Client: The target is a cell division protein from Paenibacillus, possibly a single domain of it.
Target sequence: MKMSKTNKNTYTLIGQGSDMEGTLRSESGIRIEGIFRGEIESSGEVVIGASGEAHSNIKGSTIIVAGKVFGDVVAEGRLTLLENGHIVGNIDARSLVISEGGRLNGETRMDHPAAEGRAALGKSAIQTGAETV
Starting antibody Fv, heavy-chain then light-chain, each numbered sequentially: VH: DVQLQESGPSLVKPSQTLSLTCSVTGDSISDGLWSWIRKFPGNRLEYMGYVSDSGVTLYNPSLKSRISITRDTSKNQYYLDLNSVTTEDTATYYCANGGLEYWGQGTLVTVSA VL: DIVLTQSPATLSVTPGNSVSLSCRASQSVSSSLHWYQQKSHESPRLLIKFASTRLSGIPSRFSGSGSGTDFTLSINSVETEDFGMYFCQQSKRKITTFGGGTKLEIK

The two are predicted to dock like this:
């Protein structure tokens, strides 16, 4: 039973306290609140919650990181790295929003067509390149 | 400047455990990922695995039953244990950071009777 | 596993000439392909990240290109310090793999 795209209840959840390994592919949203090892790929939204820890290369449309990611992140649209979020790996995104306190150890590569109207990214850690403290 | 240095025995007998230490200076291992890689004779490189700043590990499946990567944050060191070695484990072993940008100098470990 | 095949295995070149080294992936790695140099008795040195992004301090004569399955490292006007081994590495899959290497040697 397919509902409107405004319905946000279709999610795959790896709950807090879980420790799972494998490949997670979905056409809908994915939320990680536990530990996950392996690939994560969604045509929709991927959220790494504040308690989540993904040892994963992640591909998604919109990606929100409030927890930890150890791996490369590819967002076909926006990657948002929240205040306590931490990514160790390389990033490829059309746009990047980093909140104060978000940490990125790795290199950033941006797809420029979407970034033309995104002057607000001027203070983000877009060109971290090599791993930094 | 981040520097990594491998240490341990250069000769290990078959069936024993190969144990190596990586000493890190210029950065804290309590942040990020810390890796082991080896290069076989004939120049083939193999990624062995890592330990994260939370102590979570990820291992190459080909080594999963034999490998252990651990750390001691108070010494700023992390370790490789490879059990039940054979002559096929003879290689130069490297430690490196998660992005594989900073590498140790490498240590040759020969497995021989 | 993603297999990376580098060719040629050995490339002999006279300093001053330009060369291209090939890396082919068994399945798409998008742009998650990186290049390393390793000289005798040294550890690997990262040259190029994400197919084409040159690291700071790497001479401009090194460049990378490609996407998907076919990747190229180009060296314009090879210098004597460039001789050694070159490896590609993919990070598309969580267990990263390396190519078998190309030896660049003086002709």
């Amino acid at each position: 039973m397919k509902m409107s795209k405004t319905n946000k209840n279709t999610y795959t959840l790896i709950g807090q306290g879980s420790d799972m390994e494998g490949t997670l592919r979905s056409e809908s949203g994915i939320r990680i609140e536990g530990i996950f090892r392996g690939e994560i790929e969604s045509s929709g939204e991927v959220v790494i919650g504040a308690s989540g820890e993904a040892h994963s290369n992640i591909k998604g449309s919109t990606i929100i990181v409030a927890g930890k990611v150890f791996g490369d992140v590819v967002a076909e649209g926006r990657l948002t790295l929240l205040e306590n979020g931490h990514i160790v790996g390389n990033i490829d995104a059309r746009s990047l929003v980093i909140s104060e306190g978000g940490r990125l150890n790795g290199e950033t590569r941006m797809d420029h067509p979407a970034a033309e109207g995104r002057a607000a990214l001027g203070k983000s850690a877009i060109q971290t390149g090599a791993e930094t403290v | 400047d981040v520097q990594l240095q491998e240490s341990g025995p250069s000769l290990v007998k078959p069936s024993q455990t190969l144990s190596l230490t990586c000493s890190v200076t210029g950065d804290s291992i309590s942040d990020g990922l810390w890796s082991w890689i080896r290069k076989f004779p004939g120049n083939r490189l193999e990624y062995m695995g890592y330990v994260s700043d939370s102590g979570v590990t990820l291992y190459n499946p080909s080594l999963k039953s034999r490998i252990s990567i651990t750390r001691d944050t108070s010494k700023n060191q992390y370790y490789l244990d490879l059990n039940s070695v054979t002559t096929e484990d003879t290689a130069t072993y490297y430690c490196a950071n998660g992005g594989l940008e900073y590498w140790g100098q490498g240590t040759l470990v020969t497995v021989s009777a | 596993d993603i297999v990376l095949t580098q060719s040629p295995a050995t490339l002999s070149v006279t300093p001053g000439n330009s060369v291209s080294l090939s890396c082919r992936a068994s399945q798409s790695v998008s742009s998650s392909l990186h290049w390393y140099q390793q000289k005798s008795h040294e550890s690997p040195r990262l040259l190029i990240k994400f197919a084409s992004t040159r690291l700071s301090g790497i001479p401009s004569r090194f460049s990378g290109s490609g996407s998907g399955t076919d990747f190229t490292l180009s060296i314009n006007s090879v210098e004597t310090e460039d001789f050694g081994m070159y490896f590609c590495q993919q990070s598309k899959r969580k267990i990263t793999t390396f190519g078998g290497g190309t030896k660049l040697e003086i002709k």
Every structure and every effect on binding discussed here comes from computation, not from an experiment.

Client: The first variant pairs heavy-chain Tyr50→Phe with light-chain Leu55→Glu. Tyr50, in CDR-H2, hydrogen-bonds to target His55 and packs against it; Leu55, in CDR-L2, has no lasting contact with the target. What happens?

Consultant: A large predicted loss, so the working design stays as it is. The model no longer settles on a trustworthy arrangement, which leaves no new contacts to read. Phe keeps the aromatic ring but lacks the hydroxyl, so losing the polar link to His55 may matter. The pair cannot show how much Glu55 contributes.

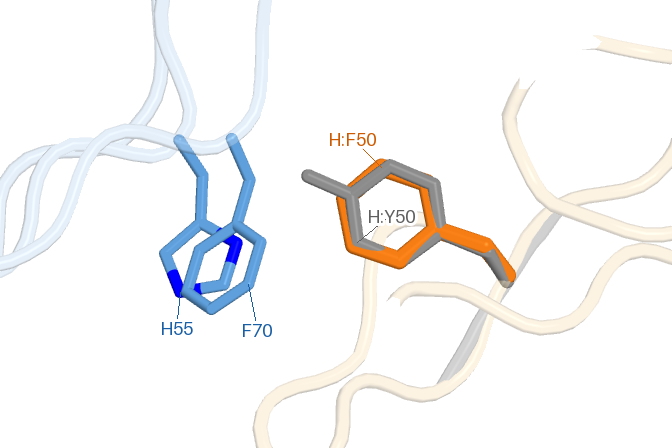
Heavy-chain Tyr50→Phe laid onto the earlier design's pose, with the old side chain gray, the new one orange, and target His55 and Phe70 blue. In every panel, a dashed line is a polar contact in that particular model; only those that persist from model to model count as bonds in the text.

Client: Next is heavy-chain Tyr50→Ile/Leu58→Phe. Tyr50 has the same two contacts with His55, and Leu58, also in CDR-H2, only grazes that histidine. Does this variant do better?

Consultant: No: the predicted loss is again large, and the substitutions are dropped. Here too the binding arrangement is too uncertain to interpret. Ile offers neither an aromatic ring nor a hydroxyl for His55, a plausible reason for the drop, though Phe58 may share the blame.

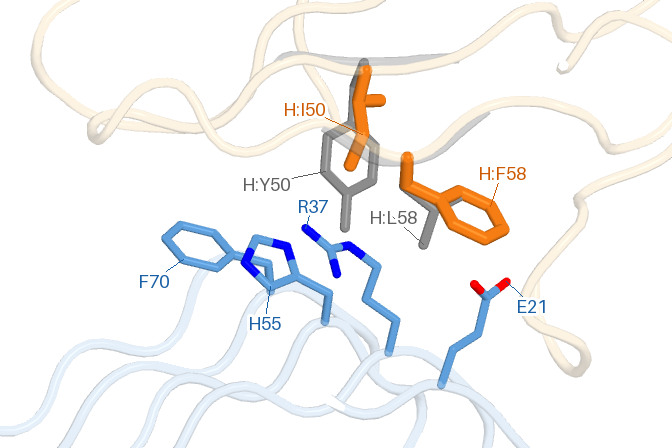
Heavy-chain Tyr50→Ile/Leu58→Phe laid onto the earlier design's pose, near target His55, Phe70, Arg37 and Glu21.

Client: What about heavy-chain Ser52→Ile with light-chain Ser32→Glu? Ser52, in CDR-H2, packs on target Phe70. Ser32, in CDR-L1, makes only slight contact with target Asp72.

Consultant: This variant brings a large predicted loss, and the working design is unchanged. No dependable pose emerges. Two explanations are possible: Ile is bulkier than Ser beside Phe70, and Glu32 would put a negative charge near the negative Asp72. The paired test cannot separate them.

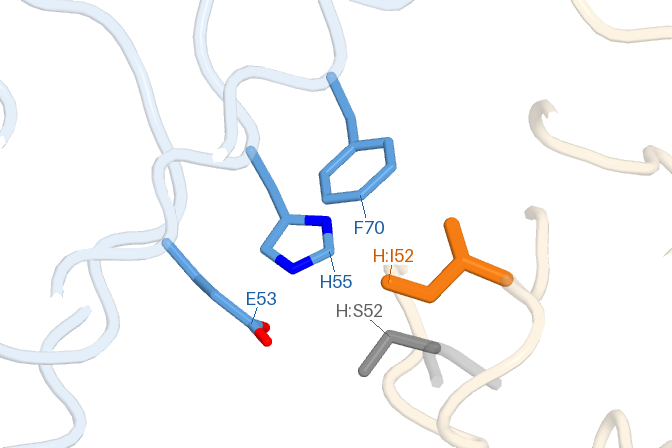
Heavy-chain Ser52→Ile, with target Phe70, His55 and Glu53.

Client: The next variant is heavy-chain Asp31→Glu/Asp53→Tyr. Asp31, in CDR-H1, forms a salt bridge with target Arg103. Asp53, in CDR-H2, forms one with target Lys68 and packs on Phe70. How does it fare?

Consultant: A large predicted gain, and both substitutions enter the working design. Glu31 keeps the salt bridge with Arg103. Tyr53 gives up the one with Lys68, but packs on Lys68, Phe70 and His86 and hydrogen-bonds to His86. The whole pose shifts, and light-chain Lys94 now packs on target Asn57 and hydrogen-bonds to the backbone of Phe70. The broad aromatic side chain at 53 probably helps, but this pair alone does not prove it.

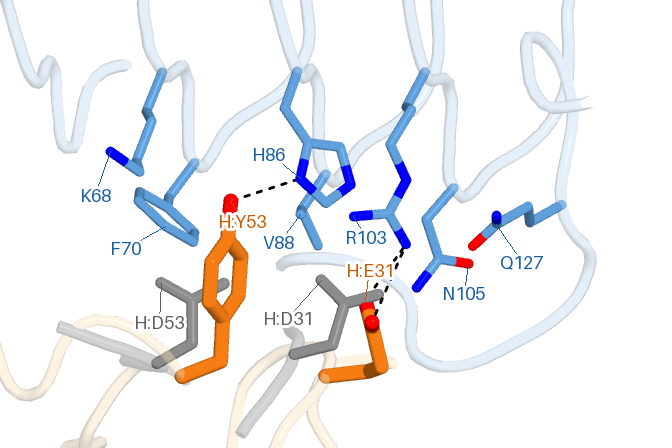
Heavy-chain Asp31→Glu/Asp53→Tyr, with target Arg103, Lys68, Phe70 and His86.

Client: From that new working design, consider heavy-chain Tyr50→Gln/Gly98→Tyr. Tyr50 still bonds to and packs on His55, while Gly98, in CDR-H3, has no lasting target contact.

Consultant: The prediction is a large loss, so neither substitution is kept. The modelled complex again becomes unreliable. Gln is polar but has no aromatic ring to set against His55, and Tyr98 adds considerable bulk where there was none. Either could be responsible.

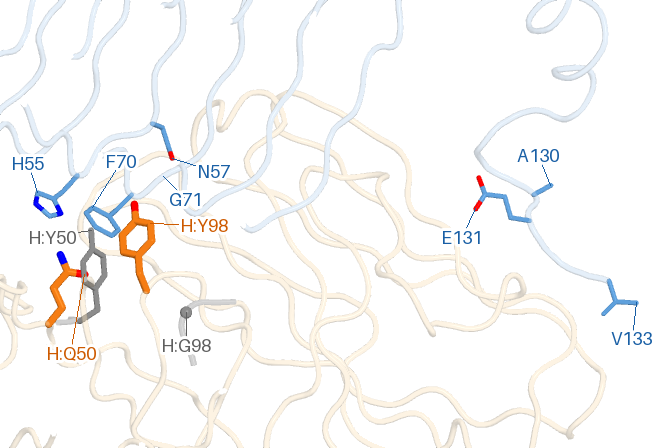
Heavy-chain Tyr50→Gln/Gly98→Tyr, with target His55, Phe70, Ala130 and Glu131.

Client: Now heavy-chain Leu33→Ile with light-chain Thr53→Arg. Leu33, in CDR-H1, packs on target Phe70 and Val88. Thr53, in CDR-L2, has no steady contact in the current pose. Is there any benefit?

Consultant: Yes, a plain predicted gain, and the working design takes on both. Ile33 packs on the same Phe70 and Val88. Arg53 packs on target Arg109 despite the like charges, while light-chain Lys94 loses its packing on Asn57. The longer Arg side chain may help by reaching the target, but these contacts do not fully explain the gain.

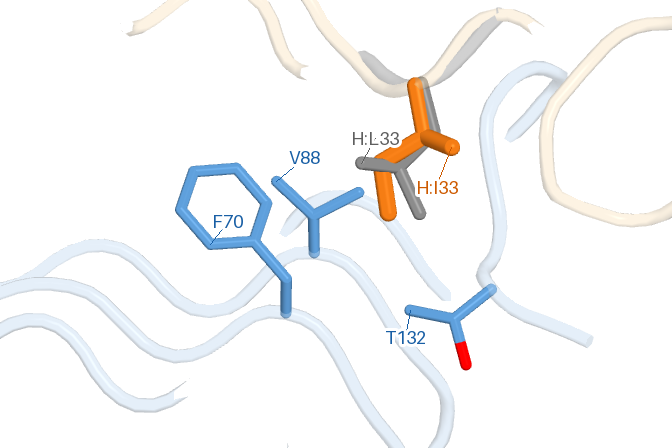
Heavy-chain Leu33→Ile, with target Phe70, Val88 and Thr132.

Client: Then heavy-chain Gly99→Asn with light-chain Arg93→Ser. Gly99, in CDR-H3, lightly touches target Ala130, Glu131 and Thr132. Arg93, in CDR-L3, packs on target Glu39 but also sits near the like-charged Arg25.

Consultant: A predicted loss, and a large one; the working design keeps Gly99 and Arg93. The variant yields no pose worth reading for contacts. Ser93 removes a positive charge beside the negative Glu39, which may cost more than relief from Arg25 returns. Asn99 is also larger than Gly, so the cause stays open.

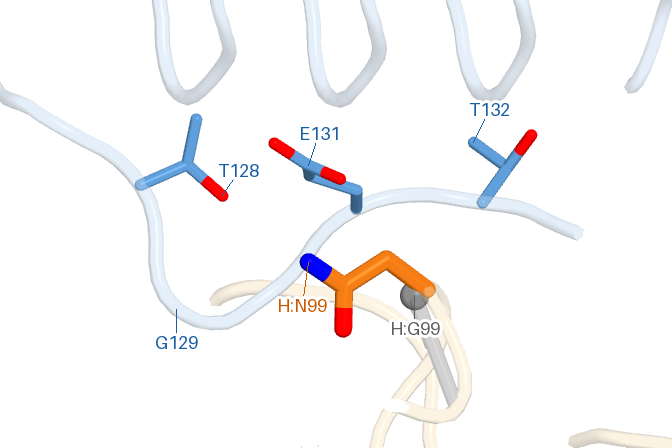
Heavy-chain Gly99→Asn laid onto the earlier design's pose, with target Glu131, Thr132, Gly129 and Thr128.

Client: How about heavy-chain Ser54→Thr with light-chain Lys94→Met? Ser54, in CDR-H2, hydrogen-bonds to target Glu53. Lys94, in CDR-L3, packs on His55 and Ser56, hydrogen-bonds through its side chain to the Phe70 backbone, and through its own backbone to Glu39.

Consultant: There is a plain predicted gain, and both substitutions are carried forward. Thr54 retains the bond to Glu53 and adds packing on Glu53, Lys68 and Phe70. Met94 loses the side-chain bond to Phe70 but keeps the backbone bond to Glu39, and packs on Gly38, His55, Ser56, Asn57 and Gly71. Extra nonpolar surface at both positions is the likely benefit, with the shares unknown.

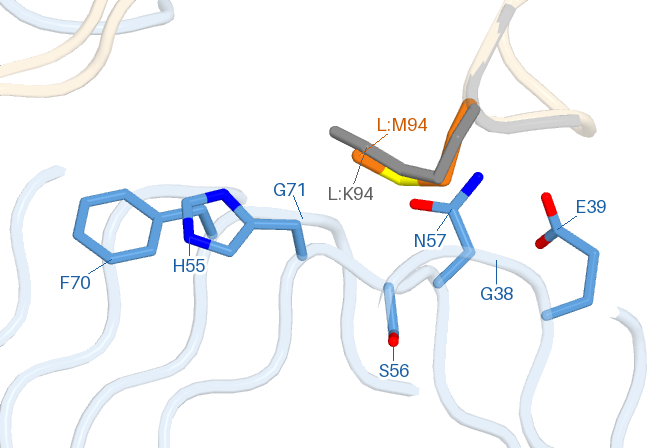
Light-chain Lys94→Met, with target Gly38, His55, Ser56, Asn57 and Gly71.

Client: The following variant is heavy-chain Gly32→Asn/Tyr53→Thr. Gly32, in CDR-H1, makes slight contact with target Val88. Tyr53 packs on Lys68, Phe70 and His86 and hydrogen-bonds to His86.

Consultant: It gives a plain predicted loss, so the working design retains Gly32 and Tyr53. Thr53 packs only on Phe70, and neighboring Thr54 loses its own packing on Phe70. Asn32 adds no more than a light touch on target Asn105. The smaller, nonaromatic side chain at 53 is the likelier problem, though the test does not isolate it.

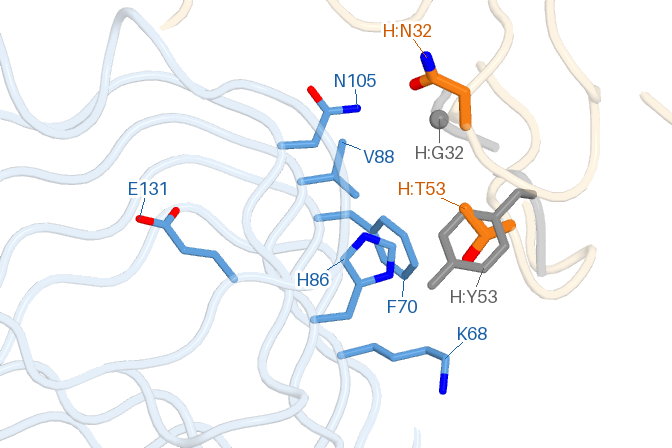
Heavy-chain Gly32→Asn/Tyr53→Thr, with target Val88, Asn105, Lys68, Phe70 and His86.

Client: What does heavy-chain Thr54→Val/Gly99→Thr do? Thr54 hydrogen-bonds to Glu53 and packs on Glu53, Lys68 and Phe70. Gly99 brushes Glu131, Thr132 and Val133.

Consultant: The predicted loss is large, leaving the working design as it was. Val54 still packs on Lys68 and Phe70, but its bond to Glu53 is gone. Thr99 has no lasting contact, the pose moves, and heavy-chain Val56 no longer packs on Glu53. Val has no hydroxyl for Glu53, which probably hurts, yet Thr99 could also be disruptive.

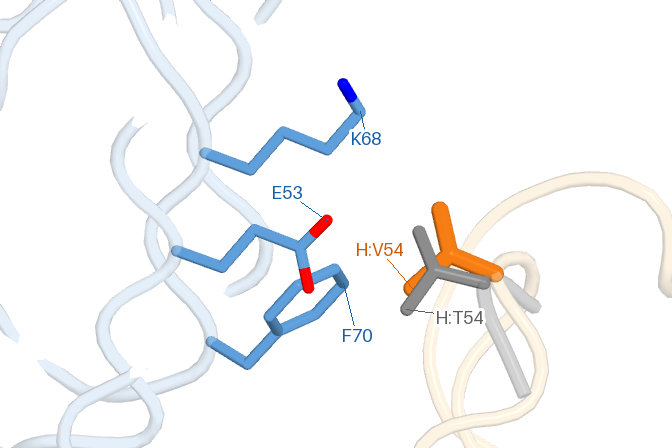
Heavy-chain Thr54→Val, with target Glu53, Lys68 and Phe70.

Client: Consider heavy-chain Glu31→Asp/Tyr53→Asp. Glu31 holds its salt bridge with Arg103, and Tyr53 has its packing and hydrogen bond around His86. Which way does this go?

Consultant: Toward a large predicted loss; Glu31 and Tyr53 remain. Asp31 still forms the salt bridge with Arg103. Asp53 packs on Phe70 alone, without contacts to His86 or Lys68. That points to the missing aromatic side chain at 53 as the main cost, although the shorter Asp31 is not cleared.

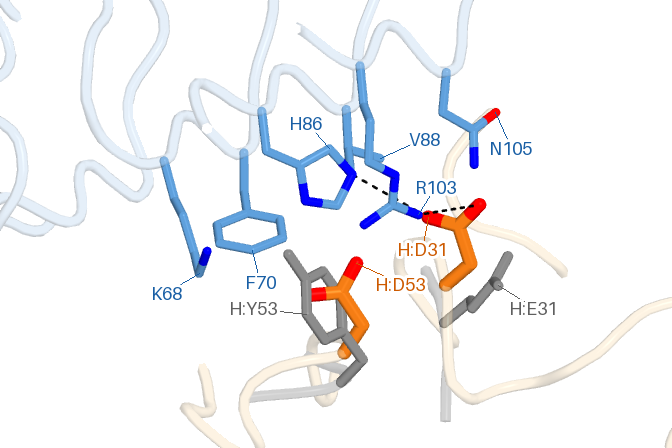
Heavy-chain Glu31→Asp/Tyr53→Asp, with target Arg103, Lys68, Phe70 and His86.

Client: Another variant joins heavy-chain Tyr53→Asp with light-chain Phe50→Met. Tyr53 has the contacts just described, and Phe50, in CDR-L2, packs on target Asn90.

Consultant: Binding is again predicted to suffer a large loss, and the working design does not change. Asp53 packs only on Phe70, while Met50 leaves Asn90 and packs on Val133. The pose shifts; heavy-chain Ile33 loses Val88 and Thr54 loses Phe70. Replacing the aromatic Tyr53 likely contributes, but the effect of Met50 cannot be separated.

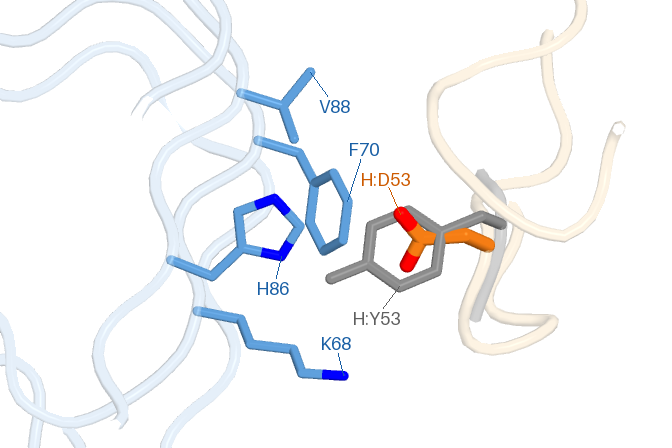
Heavy-chain Tyr53→Asp, with target Lys68, Phe70, His86 and Val88.

Client: Next comes heavy-chain Ser52→Ala/Thr57→Glu. Ser52 packs on Phe70. Thr57, in CDR-H2, hydrogen-bonds to target Arg37 through its backbone. Does either change register?

Consultant: Together they bring neither a predicted gain nor a predicted loss of note, so the working design stays put. Ala52 still packs on Phe70, and Glu57 keeps the backbone bond to Arg37. Ala is also small, and a backbone bond need not depend on the side chain, which fits the flat result.

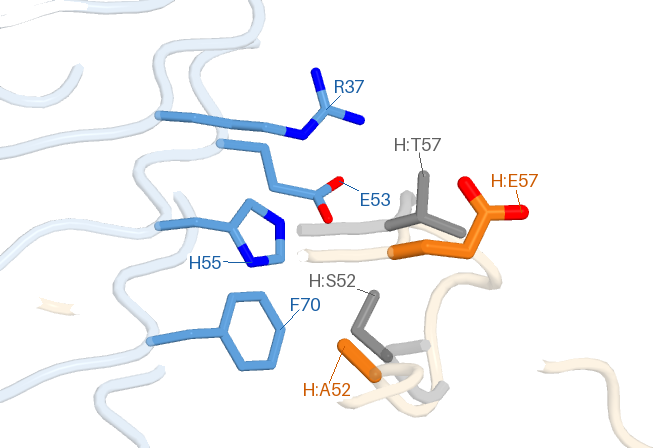
Heavy-chain Ser52→Ala/Thr57→Glu, with target Phe70, Arg37, Glu53 and His55.

Client: And heavy-chain Tyr50→Phe with light-chain Arg53→Tyr? Tyr50 bonds to and packs on His55. Arg53 now forms a salt bridge with target Glu107 and packs on Arg109, despite the like charge there.

Consultant: A large predicted loss, and neither substitution is adopted. The model finds no pose it can support. Phe50 lacks the hydroxyl available to His55, and Tyr53 lacks the positive charge that suits Glu107. Both losses are plausible causes.

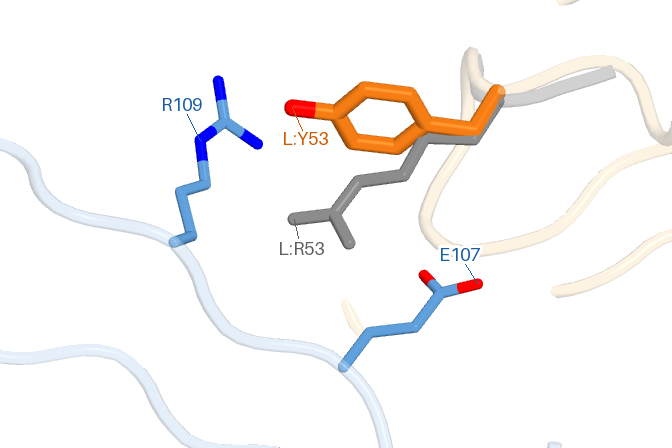
Light-chain Arg53→Tyr laid onto the earlier design's pose, with target Glu107 and Arg109.

Client: Which design stands as the overall best?

Consultant: The one carrying heavy-chain Asp31→Glu/Leu33→Ile/Asp53→Tyr/Ser54→Thr and light-chain Thr53→Arg/Lys94→Met, a large predicted gain over the start.
Best design: VH: DVQLQESGPSLVKPSQTLSLTCSVTGDSISEGIWSWIRKFPGNRLEYMGYVSYTGVTLYNPSLKSRISITRDTSKNQYYLDLNSVTTEDTATYYCANGGLEYWGQGTLVTVSA VL: DIVLTQSPATLSVTPGNSVSLSCRASQSVSSSLHWYQQKSHESPRLLIKFASRRLSGIPSRFSGSGSGTDFTLSINSVETEDFGMYFCQQSKRMITTFGGGTKLEIK

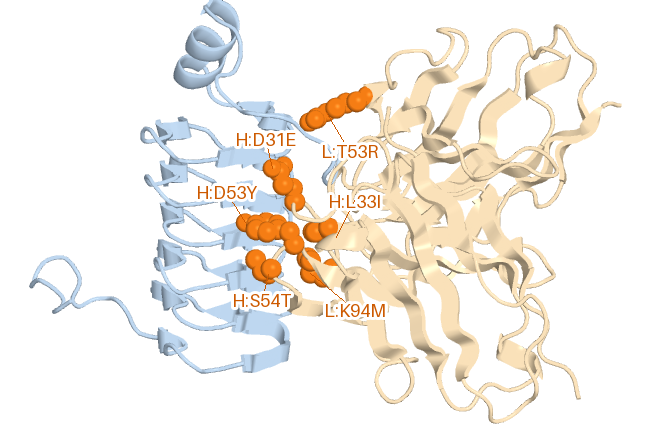
The whole final complex, with the target pale blue, the binder pale orange, and the side chains that differ from the start as orange spheres.

Client: What does this target want from a binder?

Consultant: The predictions favor a heavy chain centered on target His55 and Phe70. They favor Tyr at position 50, for His55: Phe, Ile and Gln all fall in losing variants, though never alone. Position 53 favors Tyr, across Lys68, Phe70 and His86; Asp and Thr there accompany losses. Position 54 favors Thr, which combines packing with a hydrogen bond to Glu53. Position 52 favors a small residue, Ser or Ala, with bulky Ile doubtful. An acidic residue at 31 suits Arg103, and Leu or Ile at 33 suits Phe70 and Val88.

On the light chain, the predictions favor Arg at 53 near Glu107, Arg at 93 near Glu39, and Met at 94 for broad packing. Phe50 is best kept against Asn90, on thinner evidence. Lys49 with Glu107, and heavy-chain Lys64 with Glu21, are modelled salt bridges that no variant tests.

The things to avoid are trading away the aromatic residues at heavy-chain 50 and 53, adding bulk at heavy-chain Gly98 or Gly99, and placing acid at light-chain 32, near Asp72. The last two cautions rest on paired substitutions, so they remain tentative.